The starting design is an antibody Fv, a heavy and a light variable domain, with no reliably predicted position on its target, a DUF982 domain-containing protein from Phyllobacterium. All structures and effects on binding described here come from computational prediction, and none has been measured.

Target sequence, possibly one domain of the protein: MRRLRFESVTVETRHVGRYRVIASVDAAADFLAHDWPTEKGPIHLRARIACLDALENALSADEAREAFIEAAKESGILIRDDR

Starting heavy and light sequences: VH: DVQLQESGPSLVKPSQTLSLTCSVTGDSSRPDFESWIRKFPGNRLEYMGYVLDDGNIFYNPSLKSRISITRDTSKNQYYLDLNSVTTEDTATYYCANLRLNYWGQGTLVTVSA VL: DIVLTQSPATLSVTPGNSVSLSCRASQSSSRDVHWYQQKSHESPRLLIKFASIRRSGIPSRFSGSGSGTDFTLSINSVETEDFGMYFCQQIYNNLITFGGGTKLEIK

Predicted starting complex, target first:
Amino acid sequence: MRRLRFESVTVETRHVGRYRVIASVDAAADFLAHDWPTEKGPIHLRARIACLDALENALSADEAREAFIEAAKESGILIRDDR
Amino acid sequence: DVQLQESGPSLVKPSQTLSLTCSVTGDSSRPDFESWIRKFPGNRLEYMGYVLDDGNIFYNPSLKSRISITRDTSKNQYYLDLNSVTTEDTATYYCANLRLNYWGQGTLVTVSA
Amino acid sequence: DIVLTQSPATLSVTPGNSVSLSCRASQSSSRDVHWYQQKSHESPRLLIKFASIRRSGIPSRFSGSGSGTDFTLSINSVETEDFGMYFCQQIYNNLITFGGGTKLEIK
């Protein structure tokens, strides 16, 4: 299984000047759970749920990607959306 | 597969604290989290709150002064405490995961003098 | 103030006929409305996520549609096992809210 890949999204990390490139649902779920650099809002929770649903094939990888992007926007950490 | 089961008293007196336990078993290769939901007589569902693996907690504002949700990760157990109950807290109480796709069987709690 | 209004409150149907259940949200939600079935003496069962995505194992006679504030659960050719309560559910600002439910009963 290729970890439900999607077009990459670049986000800020906890370390100033360091970014993370996220290109799969597994990577997004892990970043949301363990590496989120700021306070977590309601859209962060939605993104965690969306990633779990995608891993169970209840949501597409692209839908989970869009939820992740919205969480990154809420927290002001979105650097680049590679479409 | 994840399985959840509620346990605790079926009868509680007004003004006391209702305390319930949710026991979680089965395969959970992904992080999962505990929610509490109740169903009143008349079939109305109310989401009560959750606790996440990072300690983040949410309580329904209607309950926030009375509710406490905690976890014991070593036992795979989650706990609901609802303080100062009245007869209006009579309901069937369910634990479920955060995504609400796995539910316990429910336990009826009656609040009566 | 977050309210999900389900209508009708009770829907009587002869098995074999089709029905539609309505859920209206007071706060706009893209597709964050989910549908549950609860039969007597059972726990709620997730049917549909994100307005239209059927959970694995749910019969194809169940379908969902809608966005924004108006959502519909459709059941084509109702079977006797489908009778019971149906709830919609929304997530808005971390608050999970259920509708008041529609009771589907035999006519």
């Amino acid at each position: 299984m290729r970890r439900l890949r999607f077009e990459s999204v670049t986000v800020e990390t906890r370390h100033v000047g360091r970014y993370r490139v996220i290109a799969s649902v597994d990577a997004a779920a892990d970043f949301l759970a363990h590496d989120w650099p700021t306070e977590k809002g309601p859209i962060h929770l939605r993104a965690r749920i969306a990633c779990l649903d995608a891993l169970e094939n209840a949501l597409s990888a692209d839908e989970a990607r869009e939820a992740f992007i919205e969480a990154a926007k809420e927290s002001g950490i979105l650097i680049r959306d590679d479409r | 597969d994840v399985q959840l089961q509620e346990s605790g008293p079926s009868l509680v007196k007004p003004s006391q604290t209702l305390s319930l336990t949710c026991s979680v078993t089965g395969d959970s290769s992904r992080p999962d989290f505990e929610s509490w939901i109740r169903k009143f007589p008349g079939n109305r569902l109310e989401y009560m709150g959750y606790v996440l693996d990072d300690g983040n907690i949410f309580y329904n504002p209607s309950l926030k002064s009375r509710i406490s949700i905690t976890r014991d990760t070593s036992k795979n157990q989650y706990y609901l405490d609802l303080n100062s109950v009245t007869t209006e807290d009579t309901a069937t109480y369910y634990c479920a995961n955060l995504r609400l796709n796995y539910w316990g069987q429910g336990t009826l709690v009656t609040v009566s003098a | 103030d977050i309210v999900l209004t389900q209508s009708p409150a009770t829907l009587s149907v002869t098995p074999g006929n089709s029905v539609s259940l309505s859920c209206r949200a007071s706060q706009s939600s893209s597709r964050d409305v989910h549908w549950y079935q609860q039969k007597s003496h059972e726990s709620p069962r997730l049917l549909i996520k994100f307005a239209s995505i059927r959970r694995s194992g749910i019969p194809s006679r169940f379908s969902g549609s809608g966005s924004g504030t108006d959502f519909t659960l459709s059941i084509n050719s109702v079977e006797t096992e489908d009778f019971g309560m149906y709830f919609c559910q929304q997530i808005y600002n971390n608050l999970i809210t259920f509708g008041g439910g529609t009771k589907l009963e035999i006519k």

Residues are numbered sequentially along each chain, not by an antibody scheme. Binder residues are marked heavy or light. Each variant is built on and compared with the reference, the best design so far.

Carrying light Asn93→Thr and light Asn94→Leu, the modelled complex appears less stable than the reference. These neighbouring CDR-L3 amides give way to a small hydroxyl-bearing side chain and a hydrophobic one. Neither design has a dependable pose, so contacts cannot explain the difference. The starting design remains the reference.

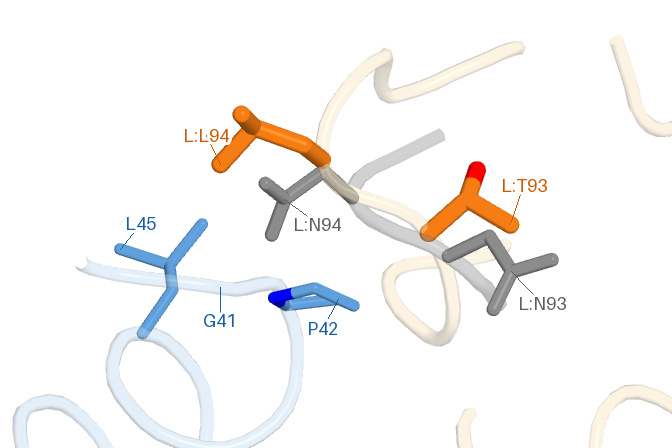
Light Asn93→Thr and Asn94→Leu, with old side chains in gray, new ones in orange and target Gly41, Pro42 and Leu45 in blue. These views use one predicted model apiece and draw its polar contacts as dashes; only those that persist from model to model count as bonds in the text.

The predicted effect of heavy Asp54→Thr and heavy Leu98→Gln is reduced target engagement. The first removes a negative charge from CDR-H2, and the second makes a hydrophobic CDR-H3 position polar. The binder's placement is still uncertain, and neither substitution is kept.

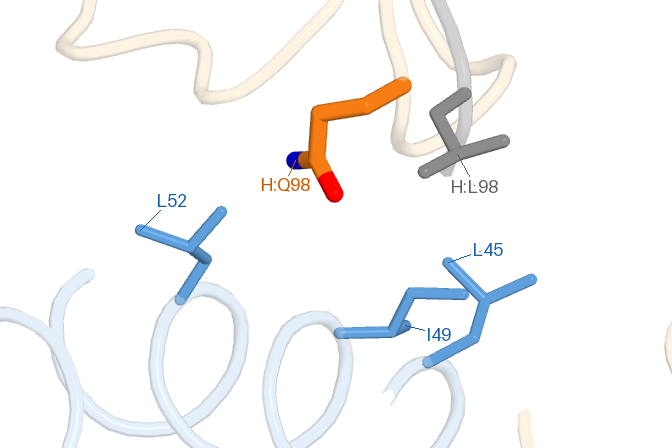
Heavy Leu98→Gln with target Leu45, Ile49 and Leu52.

If heavy Phe33→Asp, heavy Asn56→Asp and light Asn94→Leu are made together, binding is expected to be compromised. The variant adds carboxylates to CDR-H1 and CDR-H2 and a hydrophobic group to CDR-L3. There is no trustworthy interface to show which matters, and the set is dropped.

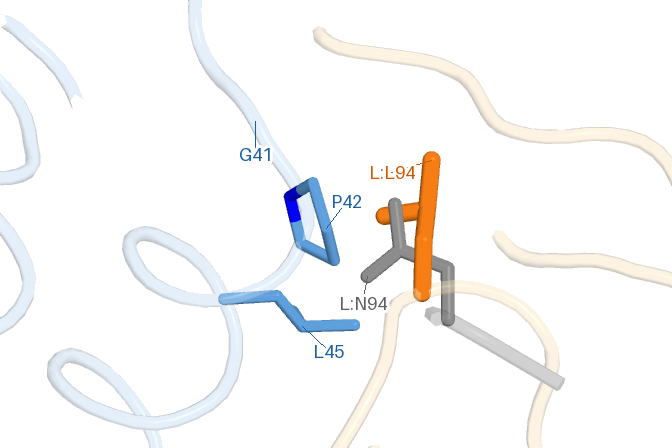
Light Asn94→Leu with target Gly41, Pro42 and Leu45.

Heavy Asp53→Glu, light Lys49→Glu and light Asn94→Thr are predicted to leave the binder holding the target less tightly. They lengthen a CDR-H2 acid, reverse a framework charge and put a branched side chain in CDR-L3. The pose stays unresolved, and the reference is unchanged.

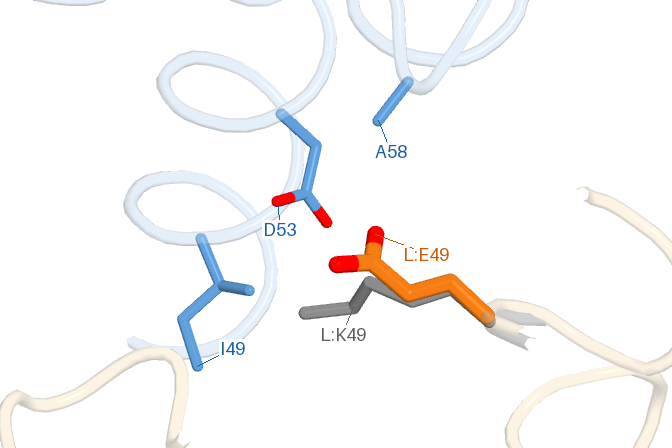
Light Lys49→Glu with target Ile49, Asp53 and Ala58.

For heavy Pro31→Val, heavy Leu52→Asp and light Asn94→Leu, computed affinity declines from the reference. Replacing proline can loosen a loop, and aspartate is much costlier to bury than leucine. Without a settled pose these are only possible causes. None of the substitutions carries forward.

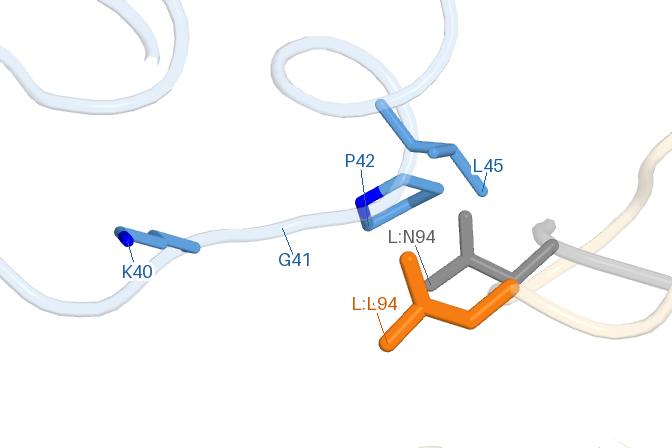
Light Asn94→Leu with target Lys40, Gly41, Pro42 and Leu45.

With heavy Arg30→Lys, heavy Leu52→Tyr and heavy Asn101→Pro, the predicted complex looks less stable than the reference. CDR-H1 keeps its charge, CDR-H2 gains an aromatic ring and CDR-H3 takes on a backbone constraint. No reliable contacts emerge, and the variant is set aside.

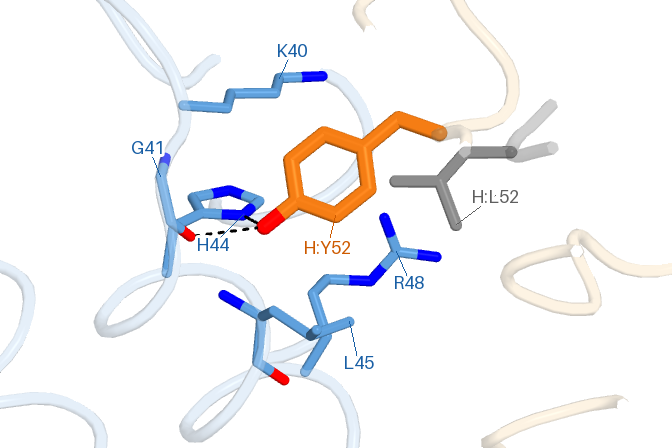
Heavy Leu52→Tyr with target Lys40, His44, Leu45 and Arg48.

The effect of heavy Asp54→Glu, light Asp32→Ile and light Lys49→Asn on modelled engagement is a reduction. The heavy-chain acid gains reach, while the light chain loses a negative and a positive charge. The binding geometry is too uncertain to interpret, and the starting design stays in place.

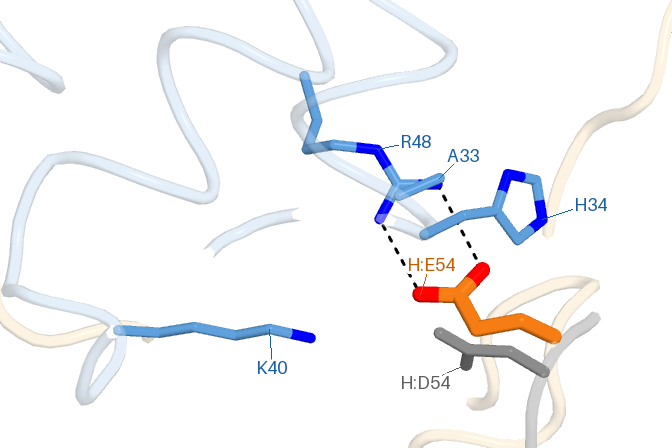
Heavy Asp54→Glu with target Ala33, His34, Lys40 and Arg48, the old binder laid onto the new pose.

If heavy Leu52→Arg and light Asn94→Gln are introduced, binding is predicted to suffer. A long cationic side chain replaces a hydrophobic one in CDR-H2, and the CDR-L3 amide grows by a methylene. Again no pose is firm enough to supply a reason, and both are discarded.

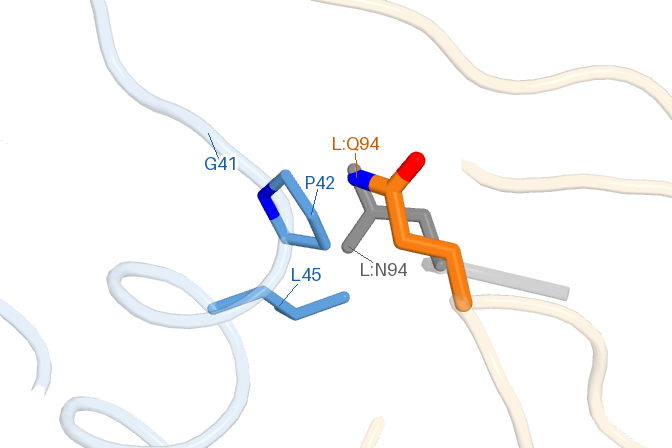
Light Asn94→Gln with target Gly41, Pro42 and Leu45.

Heavy Asp54→Glu and light Asp32→Tyr are expected to leave the binder gripping the target far more tightly. A defined pose now appears. Heavy Glu54 forms a salt bridge with target Arg48, while light Tyr32, in CDR-L1, lies against target Arg46 and hydrogen-bonds to target Glu70.

Tyrosine plausibly suits this spot because its ring can rest along an arginine and its hydroxyl can donate to a carboxylate that aspartate would repel. Heavy Glu54 also occurs in an earlier losing variant, so the accompanying light-chain residues matter, but neither substitution is tested alone. This variant becomes the reference.

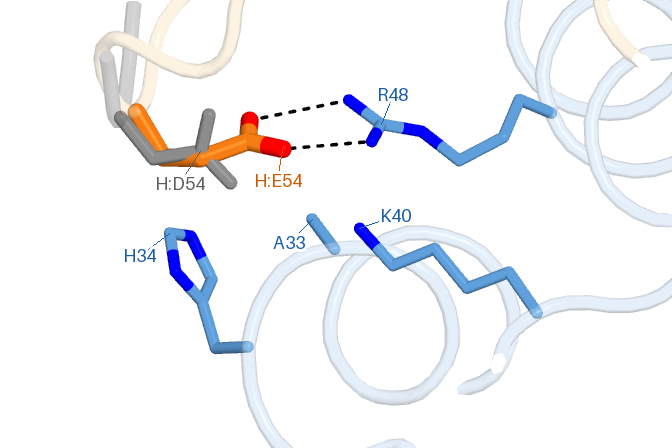
Heavy Asp54→Glu with target Ala33, His34, Lys40 and Arg48, the old binder superimposed on the new pose.

For heavy Leu52→Asp, light Asn93→Thr and light Asn94→Leu, predicted affinity falls far below the reference. Beforehand, heavy Leu52 grazes target Arg48, light Asn93 makes a main-chain hydrogen bond with the backbone of target Pro42, and light Asn94 brushes target Pro42 and Leu45. Afterwards the binder can no longer be placed reliably. A backbone bond depends on loop shape, so the new CDR-L3 side chains may disturb it, although the heavy-chain change could also contribute. The reference stands.

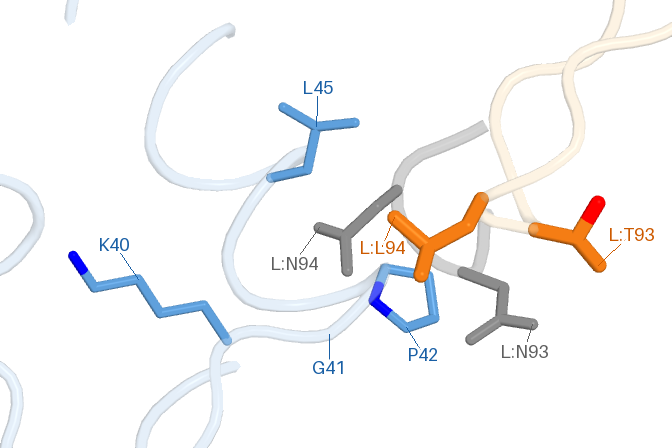
Light Asn93→Thr and Asn94→Leu with target Lys40, Gly41, Pro42 and Leu45.

Carrying light Ser29→Val and light Asn94→Leu, the modelled complex appears much less stable than the reference. Light Ser29 has only marginal contact with target Arg46, as light Asn94 does with target Pro42 and Leu45, yet the defined pose disappears when both become hydrophobic. Such light contacts do not explain so large a loss, and an effect on loop conformation is one possibility. Neither substitution is retained.

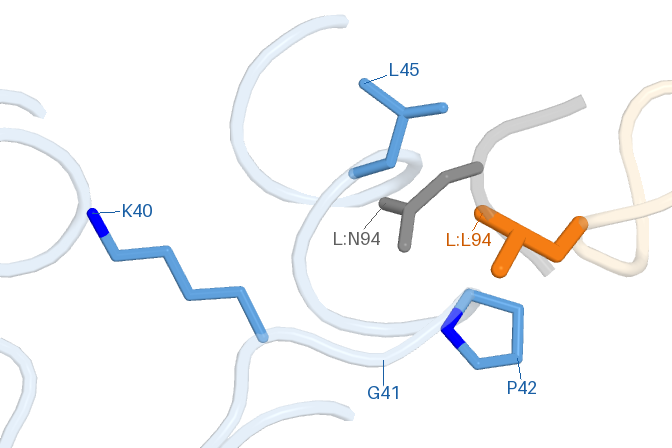
Light Asn94→Leu with target Lys40, Gly41, Pro42 and Leu45.

The computed effect of heavy Asp53→Glu, heavy Leu98→Ile and light Ile96→Leu is improved engagement. Heavy position 53 has no consistent target contact with either acid, and heavy Ile98 sits against target Ile49 as the leucine does. Light Leu96 only skims target Leu45, where the isoleucine packs more fully. The contacts offer no clear reason for the gain from these conservative changes. All three enter the reference.

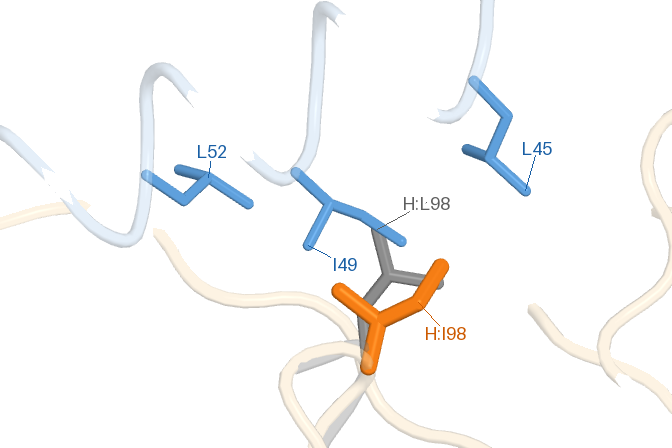
Heavy Leu98→Ile with target Leu45, Ile49 and Leu52.

If heavy Phe33→Asp, heavy Asn56→Asp and light Ile91→Val are made, binding is expected to improve. Heavy position 33 trades packing against target Leu52 for a salt bridge with target Arg48, and heavy position 56 turns a glancing contact with target Lys40 into a salt bridge. The shorter light Val91 loses target Ile49 but keeps its packing against target Leu45 and Arg46 and the backbone hydrogen bond to that arginine. Elsewhere, heavy Leu52 settles against target Arg48, heavy Glu53 hydrogen-bonds to target His34, and heavy Glu54 meets target Ala33.

Charge complementarity with this basic patch is a likely contributor. The same aspartates lose on the starting design when combined with light Leu94, however, so the outcome seems to depend on context. The whole set is carried forward.

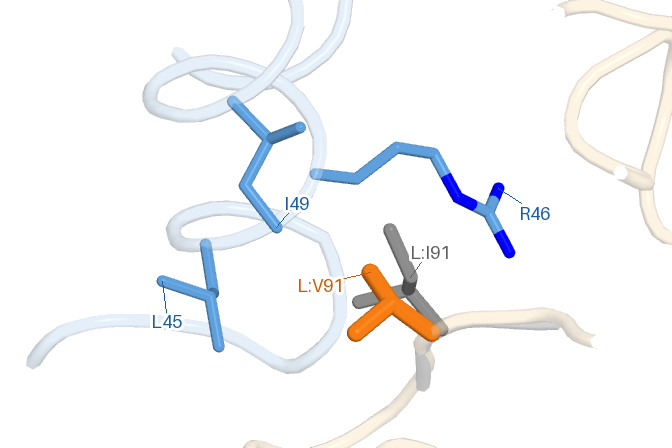
Light Ile91→Val with target Leu45, Arg46 and Ile49.

Heavy Phe58→Tyr, light Ile53→Thr and light Asn94→Leu are predicted to leave the binder attached far less tightly. Heavy position 58 makes no lasting contact with either ring. In CDR-L2, light Ile53 lightly touches target Ala58, Leu59 and Glu63, whereas threonine reaches only the alanine. Light Leu94 packs more closely than asparagine against target Pro42 and Leu45, and light Tyr92 gains a backbone hydrogen bond to target Arg46.

In exchange, heavy Leu52 loses its packing with target Arg48, heavy Glu53 its bond to target His34, and light Tyr32 its packing with target Ala67. This suggests that a closer local fit comes with a shift that costs contacts elsewhere. The variant is not kept.

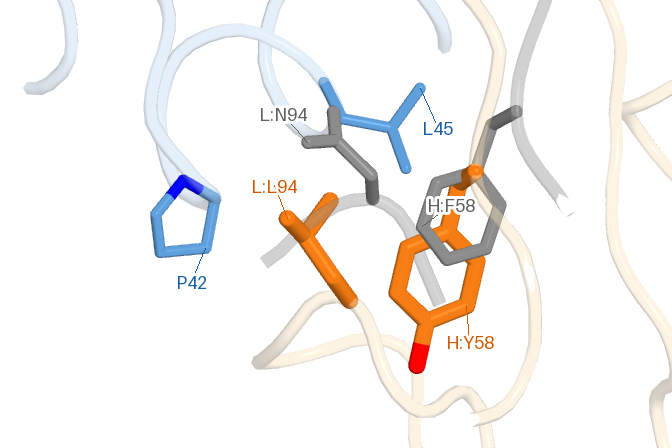
Light Asn94→Leu and heavy Phe58→Tyr with target Pro42 and Leu45.

For light Ser30→Gly, light Arg31→Ile and light Asn94→Leu, computed affinity drops steeply from the reference. Neither CDR-L1 position contacts the target consistently, before or after. Light Leu94 again presses against target Pro42 and Leu45, light Tyr92 gains packing and a backbone hydrogen bond with target Arg46, and heavy Arg99 gains a salt bridge with target Glu56.

Meanwhile, heavy Ile98 comes away from target Ile49, and light Tyr32 loses both its packing with target Ala67 and its hydrogen bond to target Glu70. The tyrosine may be displaced by its altered neighbours, by the closer fit of CDR-L3, or by both. The reference is retained.

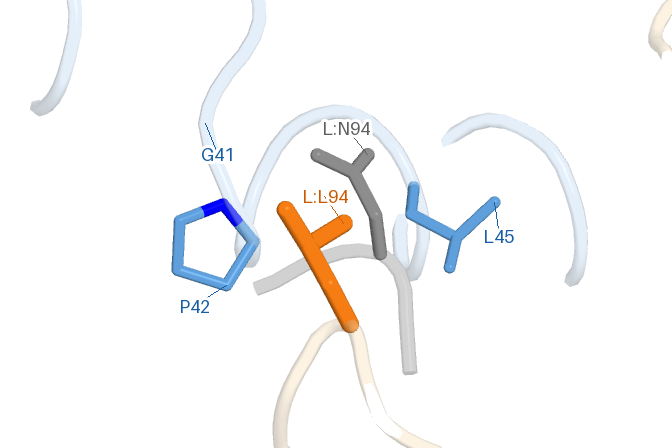
Light Asn94→Leu with target Gly41, Pro42 and Leu45.

The best design overall carries heavy Phe33→Asp, Asp53→Glu, Asp54→Glu, Asn56→Asp and Leu98→Ile, together with light Asp32→Tyr, Ile91→Val and Ile96→Leu. Its interface is confidently modelled, and its predicted binding is far better than that of the start.

Final heavy and light sequences: VH: DVQLQESGPSLVKPSQTLSLTCSVTGDSSRPDDESWIRKFPGNRLEYMGYVLEEGDIFYNPSLKSRISITRDTSKNQYYLDLNSVTTEDTATYYCANIRLNYWGQGTLVTVSA VL: DIVLTQSPATLSVTPGNSVSLSCRASQSSSRYVHWYQQKSHESPRLLIKFASIRRSGIPSRFSGSGSGTDFTLSINSVETEDFGMYFCQQVYNNLLTFGGGTKLEIK

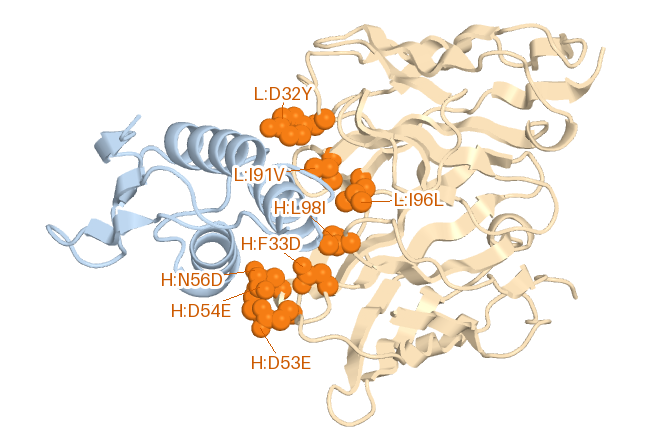
The whole final complex, with the target in pale blue, the binder in pale orange and side chains that differ from the start as orange spheres.

The predictions favor a binder that covers the target's helical surface from Leu45 to Glu56 and matches the charges around it. Acids suit the basic patch: heavy Asp33 pairs with target Arg48, heavy Asp56 with target Lys40, and heavy Glu54 with both, while heavy Glu53 hydrogen-bonds to target His34. Basic side chains suit target Asp53, which forms salt bridges with heavy Arg99 and the framework residue light Lys49.

Aromatic and aliphatic side chains supply much of the packing. Heavy Tyr50 and light Val91 cover target Leu45, heavy Ile98 meets target Ile49, and heavy Leu52 lies along target Arg48. Light Phe50 rests on target Ala50, Asp53 and Leu59. Light position 32 is well served by tyrosine, which combines packing against target Arg46 and Ala67 with a hydrogen bond to target Glu70. Light Tyr92 and Asn93 hold the target loop around Pro42, partly through the backbone.

The predictions argue against replacing light Asn94. Every variant with leucine, threonine or glutamine there fares worse, as does every variant that replaces heavy Leu52 or light Lys49, although none of these changes is made alone. They favor keeping the asparagine and avoiding extra hydrophobic packing at this edge when it comes at the expense of light Tyr32 and the heavy-chain contacts.